Engineer: The target is a PIN domain protein from Terriglobia.

Target sequence: MVTYIDTNTVIFLHGGRLDRISTKAQGQIDTSDLAISPMVLLEIQMLYEKGKIKYDANRILSDLNQQIGLSVCQISMTSVVNSALAMSWTRDPGDRLITANAHANNESPLITSDRNIQDHYQNTIW

Starting minibinder: RLTLLELRSNFLAAALSGPSGEDFSGWSAAEMVEYLKNRKGADFNEDLFQYDYDDDDDDMTFAERLLKQAEELAEMEKRQQ

This is the structural model for those sequences.
């Protein structure tokens, strides 16, 4: 089973802040194969460019791939966007594409602390 | 692959190493707690971590954050025994 994780959770995993990840989410992480939407990489890179985090997207992905097997989802952007077309509950393209990525993958679990996503995607874990 | 417990343990051991390069791999969380409580003026390797990523302001020093993390890990290790 593949579980998708959002941008903040990736950063907490890489940065040693497991205290910021809920017990339920930690349990899911330990029992699942882990993947991210490509949009998560873009968000990480933008945070790095703003000076908000110390490591860029390639470094974080490489480290977490080696440590916990984190992979990047390979489904087509068309498939993801098709799932996103109905998600009018958000105007944030990042949140929308990240949620749609999990949805397009057989409604896979998505780990996120984001309340708006939790309220509108049934298979969130936190 | 590592479990999250192993990942957390590895992060703490790396933070404790500091410029001295002392090896804390293989230490239990309880040993790390005791070490942190008794070590004053320690020079930790805080550059490896993203302890200030999110926008939450909190007034803990890095050493206080490490101690809290080690205490939480020790509690998790007790529950797994």
């Amino acid at each position: 089973m593949v579980t998708y994780i959002d941008t903040n959770t990736v950063i907490f995993l890489h940065g040693g802040r497991l205290d910021r990840i809920s017990t339920k989410a930690q349990g899911q992480i330990d029992t699942s194969d882990l993947a991210i939407s490509p949009m998560v990489l873009l968000e990480i890179q933008m945070l790095y460019e703003k000076g908000k985090i110390k490591y860029d997207a390639n470094r974080i992905l490489s480290d977490l791939n080696q440590q916990i097997g984190l992979s990047v989802c390979q489904i087509s952007m068309t498939s993801v966007v098709n799932s996103a077309l109905a998600m009018s509950w958000t105007r944030d393209p990042g949140d929308r594409l990240i949620t749609a990525n999990a949805h397009a993958n057989n409604e896979s679990p998505l780990i996120t602390s984001d309340r708006n996503i939790q309220d509108h995607y049934q298979n969130t874990i936190w | 692959r590592l479990t999250l417990l192993e990942l957390r343990s590895n992060f703490l051991a790396a933070a404790l190493s500091g410029p001295s390069g002392e090896d804390f791999s293989g230490w239990s969380a309880a040993e790390m707690v005791e070490y942190l409580k008794n070590r004053k003026g320690a020079d930790f390797n805080e550059d490896l971590f993203q302890y200030d990523y999110d926008d939450d302001d909190d007034d803990m020093t890095f050493a206080e954050r490490l101690l809290k993390q080690a205490e939480e890990l020790a509690e998790m290790e007790k529950r797994q025994q």

Analyst: All structures and binding effects here are computed, not measured, and may be mistaken.

Engineer: What happens with L to N at binder position 4 and L to F at 48?

Analyst: L4, in helix 1, rests against target L18, Q26, I29 and D30; loop residue L48 grazes target Y55. The mutant scores far below the starting design, our reference, and has no reliable binding pose. Losing L4's hydrophobic packing is a plausible cause, though the substitutions aren't separated.

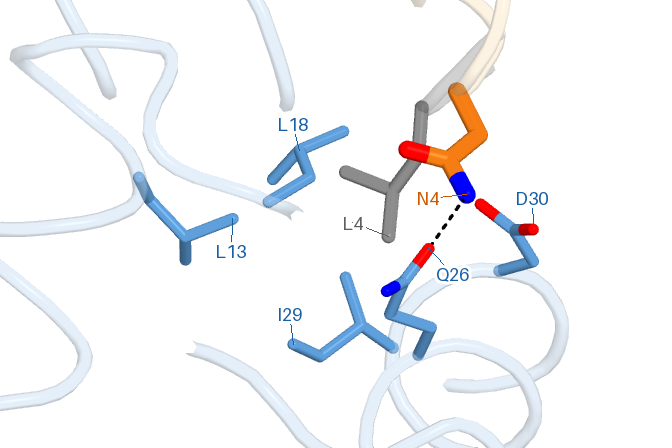
L to N at position 4, with the old side chain gray, the new one orange, and target residues including L18 and I29 blue. Dashes in these pictures mark polar contacts in a single prediction; the text goes by what most predictions agree on, which may be fewer bonds.

Engineer: And R to Q at position 8?

Analyst: R8, also in helix 1, leans on target L18. This mutant outperforms the reference in silico and replaces it. Glutamine keeps that contact, packs against target G16 and hydrogen-bonds to its backbone, which probably helps anchor the helix.

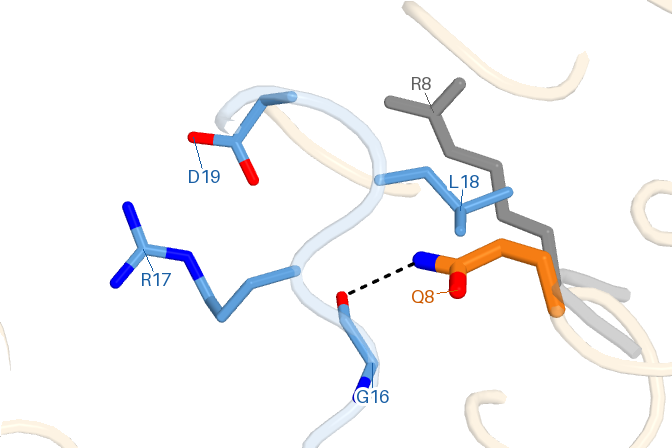
R to Q at position 8, near target G16 and L18.

Engineer: How about D to E at position 56?

Analyst: This loop aspartate forms a salt bridge with target R20. The mutant scores level with the reference, so D56 stays. Glutamate finds no lasting contact, suggesting that bridge is dispensable here.

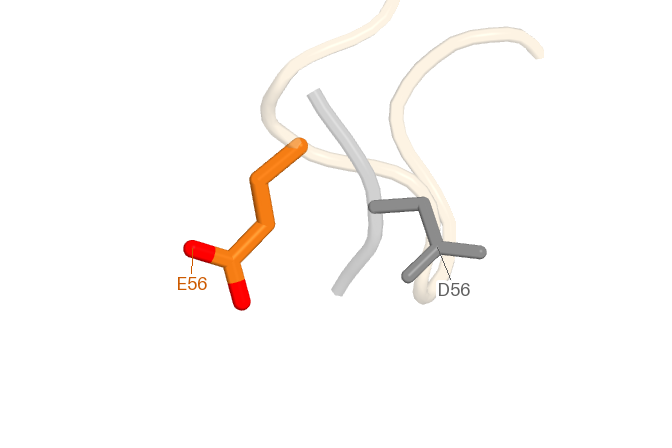
D to E at position 56, with no target residue close enough to show.

Engineer: L to Q at position 2?

Analyst: L2, in the N-terminal loop, lies against target Q67, and their backbones hydrogen-bond. The mutant underperforms in silico. Glutamine only brushes target D30, and binder R1 loses contacts with target I29 and I68. Leucine seems to hold this end in place.

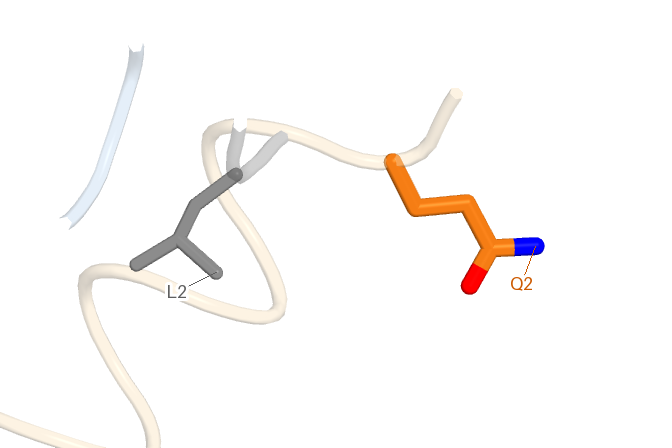
L to Q at position 2, with no target residue in range.

Engineer: What about R to N at position 1 with L to F at 2?

Analyst: Next to L2's hold on target Q67, R1 hydrogen-bonds to the backbones of target I29, S32 and I68. The pair scores far below the reference, with no dependable pose. Asparagine may be too short or phenylalanine too bulky; either could be responsible.

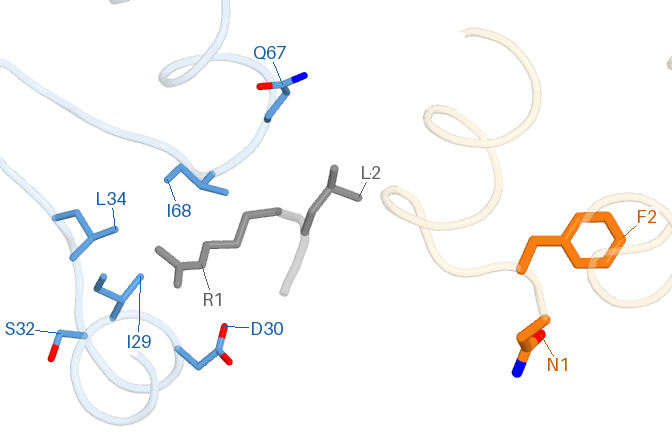
R to N at position 1 and L to F at 2, near target I29, S32, Q67 and I68.

Engineer: L to E at position 4, on its own?

Analyst: That removes the leucine seated among target L18, Q26, I29 and D30. The mutant underperforms badly in silico, and its placement is uncertain. A carboxylate probably suits neither the hydrophobic side chains nor the negative D30.

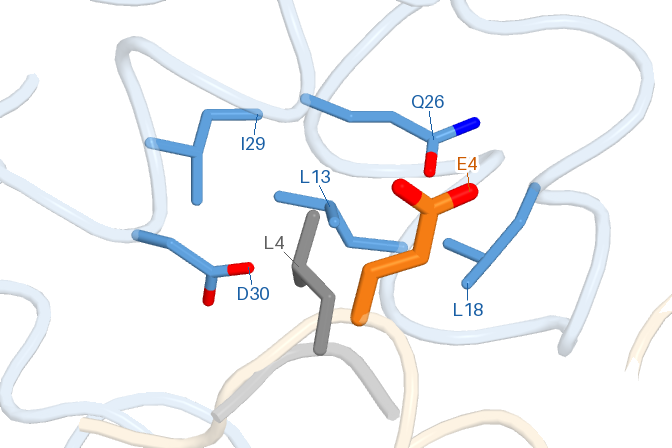
L to E at position 4, among target L18, Q26, I29 and D30.

Engineer: E to R at position 46?

Analyst: In the reference, this loop glutamate hardly reaches target K54. The score is essentially unchanged, and E46 stays. Arginine makes no stable contact, so charge here appears to matter little.

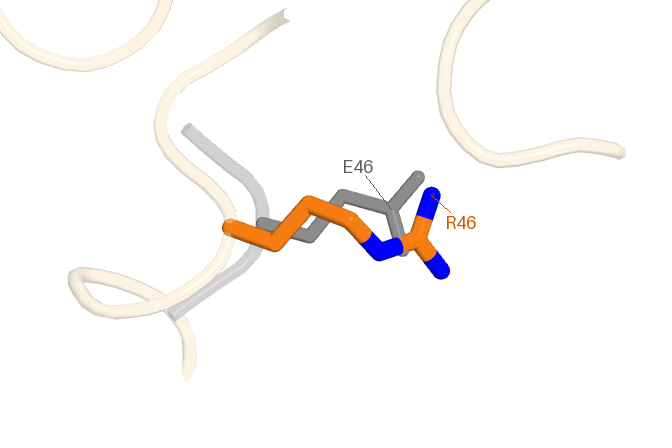
E to R at position 46, with no target residue near enough to draw.

Engineer: And E to M at 46, with Y to P at 51?

Analyst: Both loop residues are peripheral, E46 skimming target K54 and Y51 skimming target R17. The mutant scores above the reference, and both substitutions carry forward. M46's backbone hydrogen-bonds to target K54, P51 grazes target K52, and binder D52 gains salt bridges to target R17 and R20. Proline may stiffen the loop, but neither substitution can be credited alone.

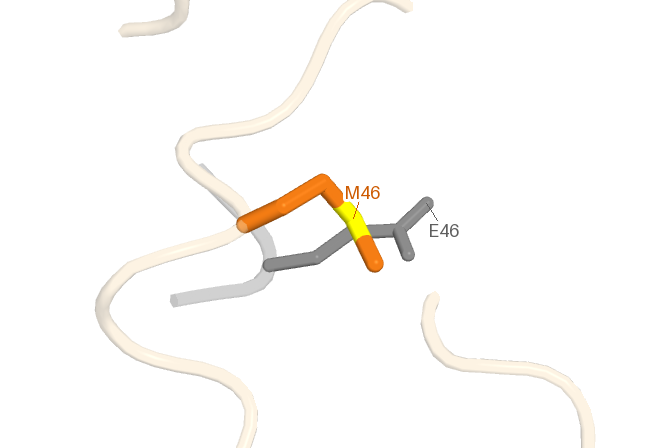
E to M at position 46, with no target residue in range.

Engineer: How does L to Q at position 2 fare in this background?

Analyst: L2 still packs and pairs backbones with target Q67. The mutant scores below the reference. Glutamine again gives up both interactions for a glancing touch on target D30, so the preference for leucine seems independent of the loop changes.

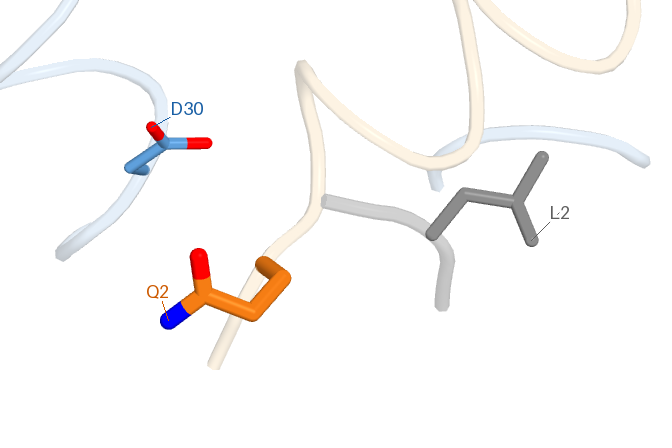
L to Q at position 2, near target D30.

Engineer: Q to N at position 50?

Analyst: This loop glutamine packs against target I53 and hydrogen-bonds to the backbone of target K54. The mutant outperforms in silico and becomes the reference. Asparagine keeps both contacts. Binder L7 now touches target L13, and binder D47 and L48 settle against target Y55, although D47's backbone bond and D52's salt bridges go. The shorter amide may allow a closer fit.

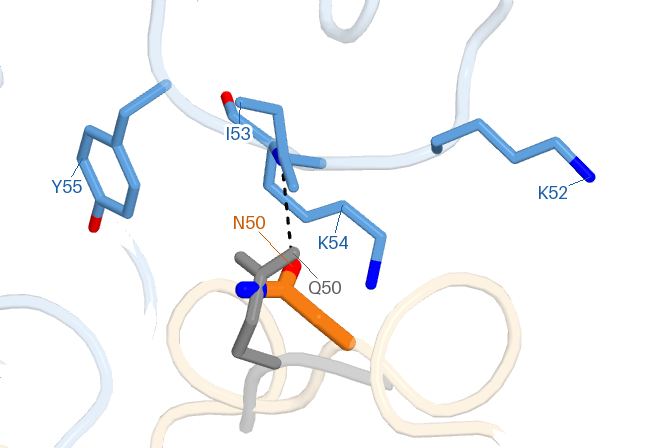
Q to N at position 50, beside target I53 and K54.

Engineer: Q to M at position 8?

Analyst: Q8 touches target G16 and L18 and hydrogen-bonds to G16's backbone. The mutant scores below the reference. Methionine preserves the packing but cannot donate that bond, and binder Q69 loses its own bond to G16. The amide therefore looks useful.

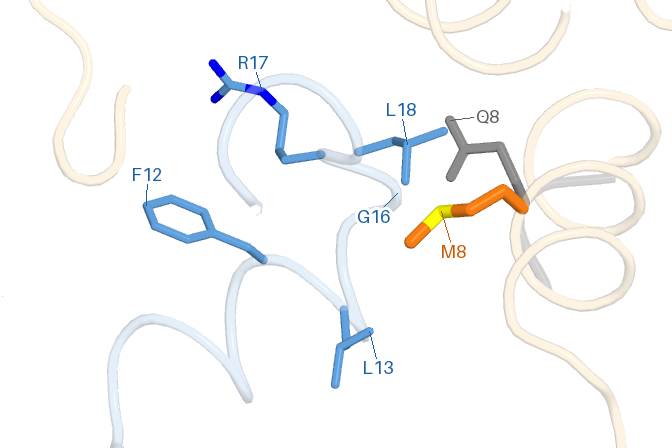
Q to M at position 8, near target G16 and L18.

Engineer: L to W at position 4, together with R to Y at 65?

Analyst: L4 occupies the patch around target L18 and I29, while R65, in helix 3, lies against the similarly charged target R17. The mutant falls far below the reference and yields no trustworthy pose. Tryptophan may be too large, though the tyrosine's effect is unknown.

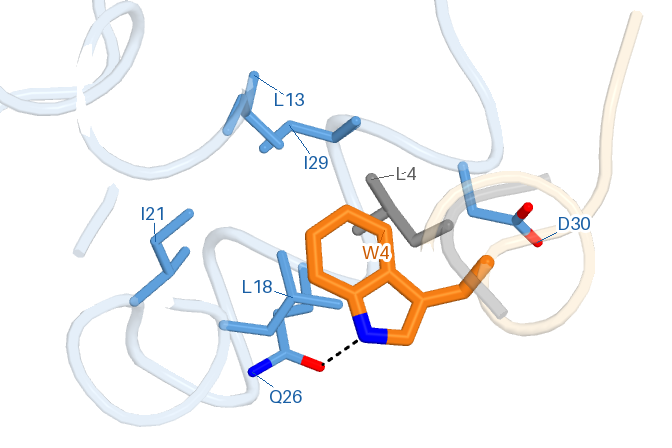
L to W at position 4, among target L18, Q26, I29 and D30.

Engineer: L to F at position 7?

Analyst: L7, in helix 1, nestles against target L13, Q67 and I68. The mutant underperforms in silico. Phenylalanine keeps those partners and adds target L64, but binder F49 loses its backbone bond to target K54 as the loop contacts shift. The larger ring may nudge the whole binder.

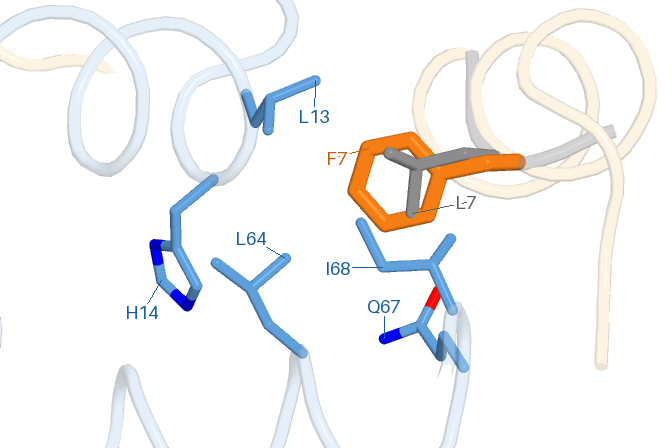
L to F at position 7, near target L13, L64, Q67 and I68.

Engineer: What about L to K at 4 and L to T at 7?

Analyst: Between them, these leucines cover target L13, L18, I29 and I68. The mutant scores far below the reference, with no credible pose. Charged lysine and small, polar threonine likely strip helix 1 of its hydrophobic grip, in unknown shares.

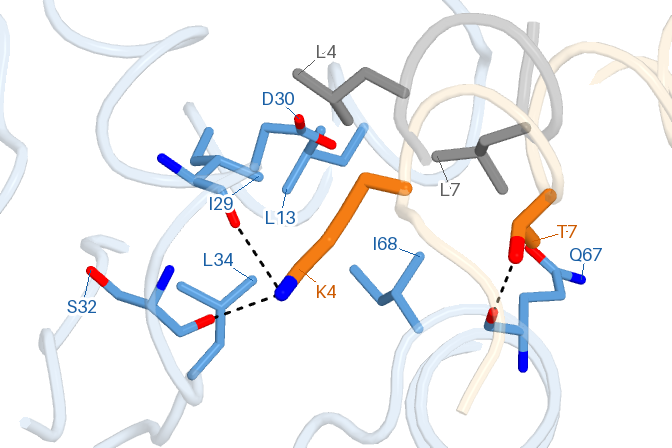
L to K at position 4 and L to T at 7, near target L13, I29 and I68.

Engineer: Y to L at position 53?

Analyst: This loop tyrosine hydrogen-bonds to target N8 and also packs against target I11, F12, L47, K52 and I53. The mutant underperforms the reference in silico. Leucine reaches only I11, so it apparently underfills the pocket and leaves N8 without this partner.

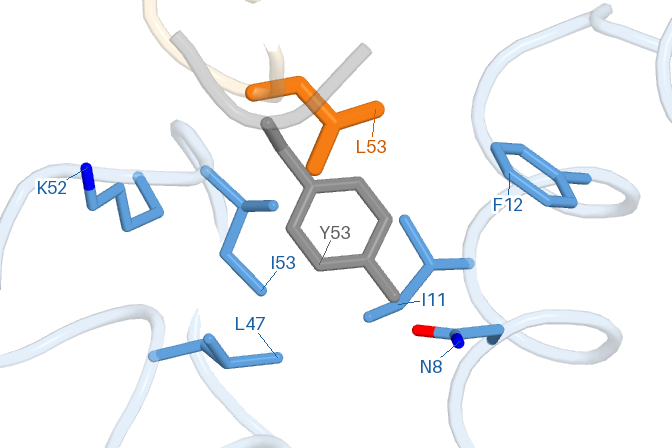
Y to L at position 53, among target N8, I11, F12 and L47.

Engineer: D to E at position 43?

Analyst: D43 sits in a loop with no persistent target contact. The mutant scores above the reference and takes its place. Glutamate has no lasting contact either. Binder D47 and Y53 gain backbone bonds to target Y55 and K52 respectively, while some packing is lost, so any explanation is indirect.

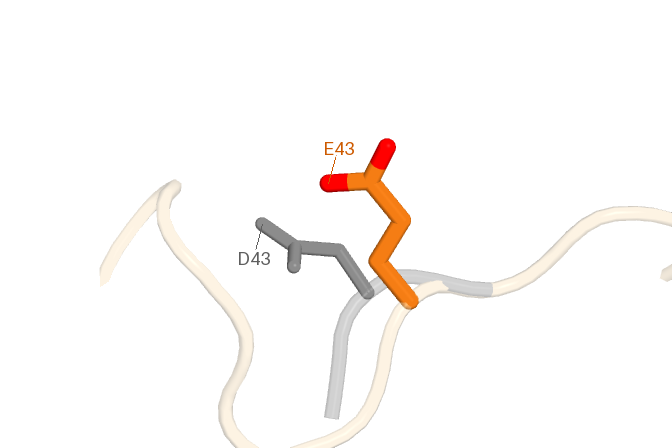
D to E at position 43, with no target residue close enough to show.

Engineer: D to S at position 52?

Analyst: Binder D52, in the loop, rests against target K52. In silico, the mutant underperforms by a wide margin. Serine keeps that contact, but binder D54 loses its backbone bond to target R20, and D56 its salt bridge to target R17. Aspartate may help position the acidic loop against this basic surface.

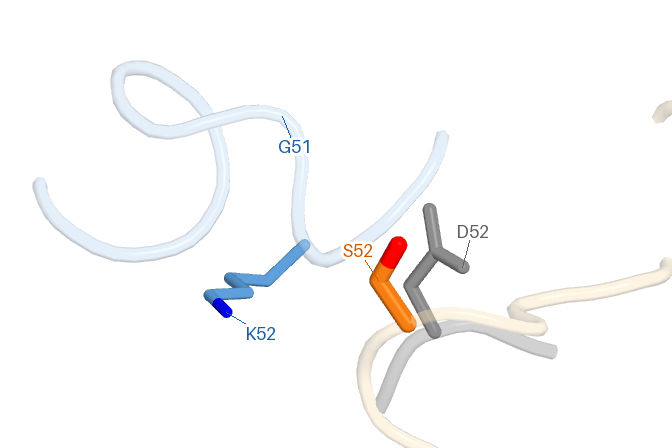
D to S at position 52, beside target G51 and K52.

Engineer: Y to F at position 53 with D to Y at 54?

Analyst: Y53 fills its pocket and hydrogen-bonds to target N8 and K52's backbone; D54 forms a salt bridge with target R17. The mutant scores far below the reference. Phenylalanine retains most packing but neither hydrogen bond, and Y54 touches target F12 and R17 without the bridge. Lost polar interactions probably explain it, though the two effects can't be separated.

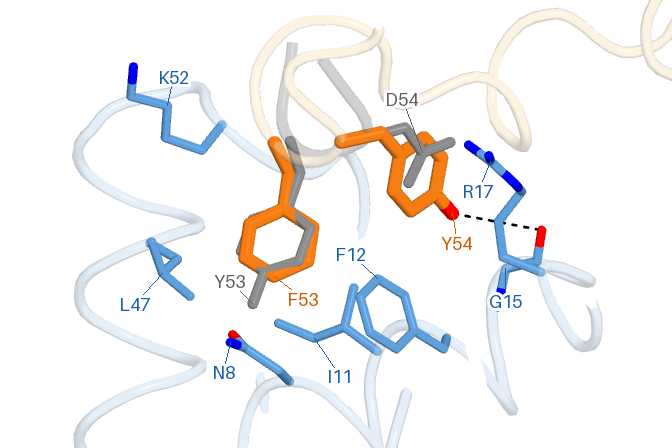
Y to F at position 53 and D to Y at 54, near target N8, F12 and R17.

Engineer: Which design is best overall?

Analyst: The one combining R to Q at 8, D to E at 43, E to M at 46, Q to N at 50 and Y to P at 51. It scores far above the start, with a confidently predicted interface.

Final sequence: RLTLLELQSNFLAAALSGPSGEDFSGWSAAEMVEYLKNRKGAEFNMDLFNPDYDDDDDDMTFAERLLKQAEELAEMEKRQQ

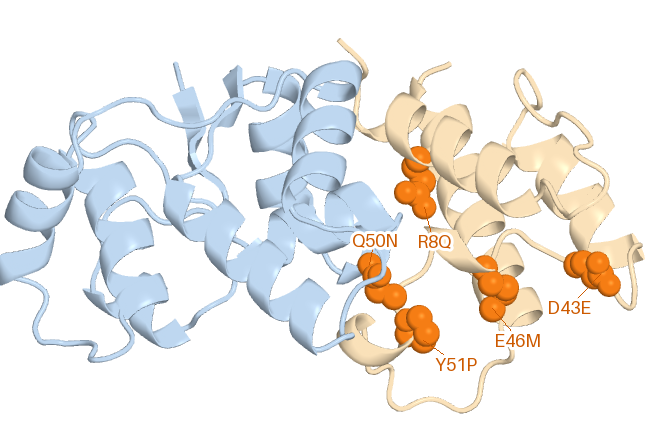
The final complex, with the target pale blue, the binder pale orange and the substituted side chains as orange spheres.

Engineer: What does this target want from a binder?

Analyst: The predictions favor leucines at binder positions 2, 4 and 7, against target Q67 and the hydrophobic surface of L13, L18, I29 and I68. Alongside them, binder R1 bonds to the target's backbone, and glutamine at 8 supplies an amide for target G16.

In the binder's loop, they favor asparagine at 50 beside target I53 and K54, tyrosine at 53 filling the pocket by target N8, and aspartate at 52. Binder D54 pairs with target R17, though it is never changed alone. E43 and the M46–P51 pair help for less clear reasons, while position 56 tolerates either acid.

They argue against polar or charged replacements for those leucines, extra bulk at 7 and possibly 4, leucine at 53, and serine at 52.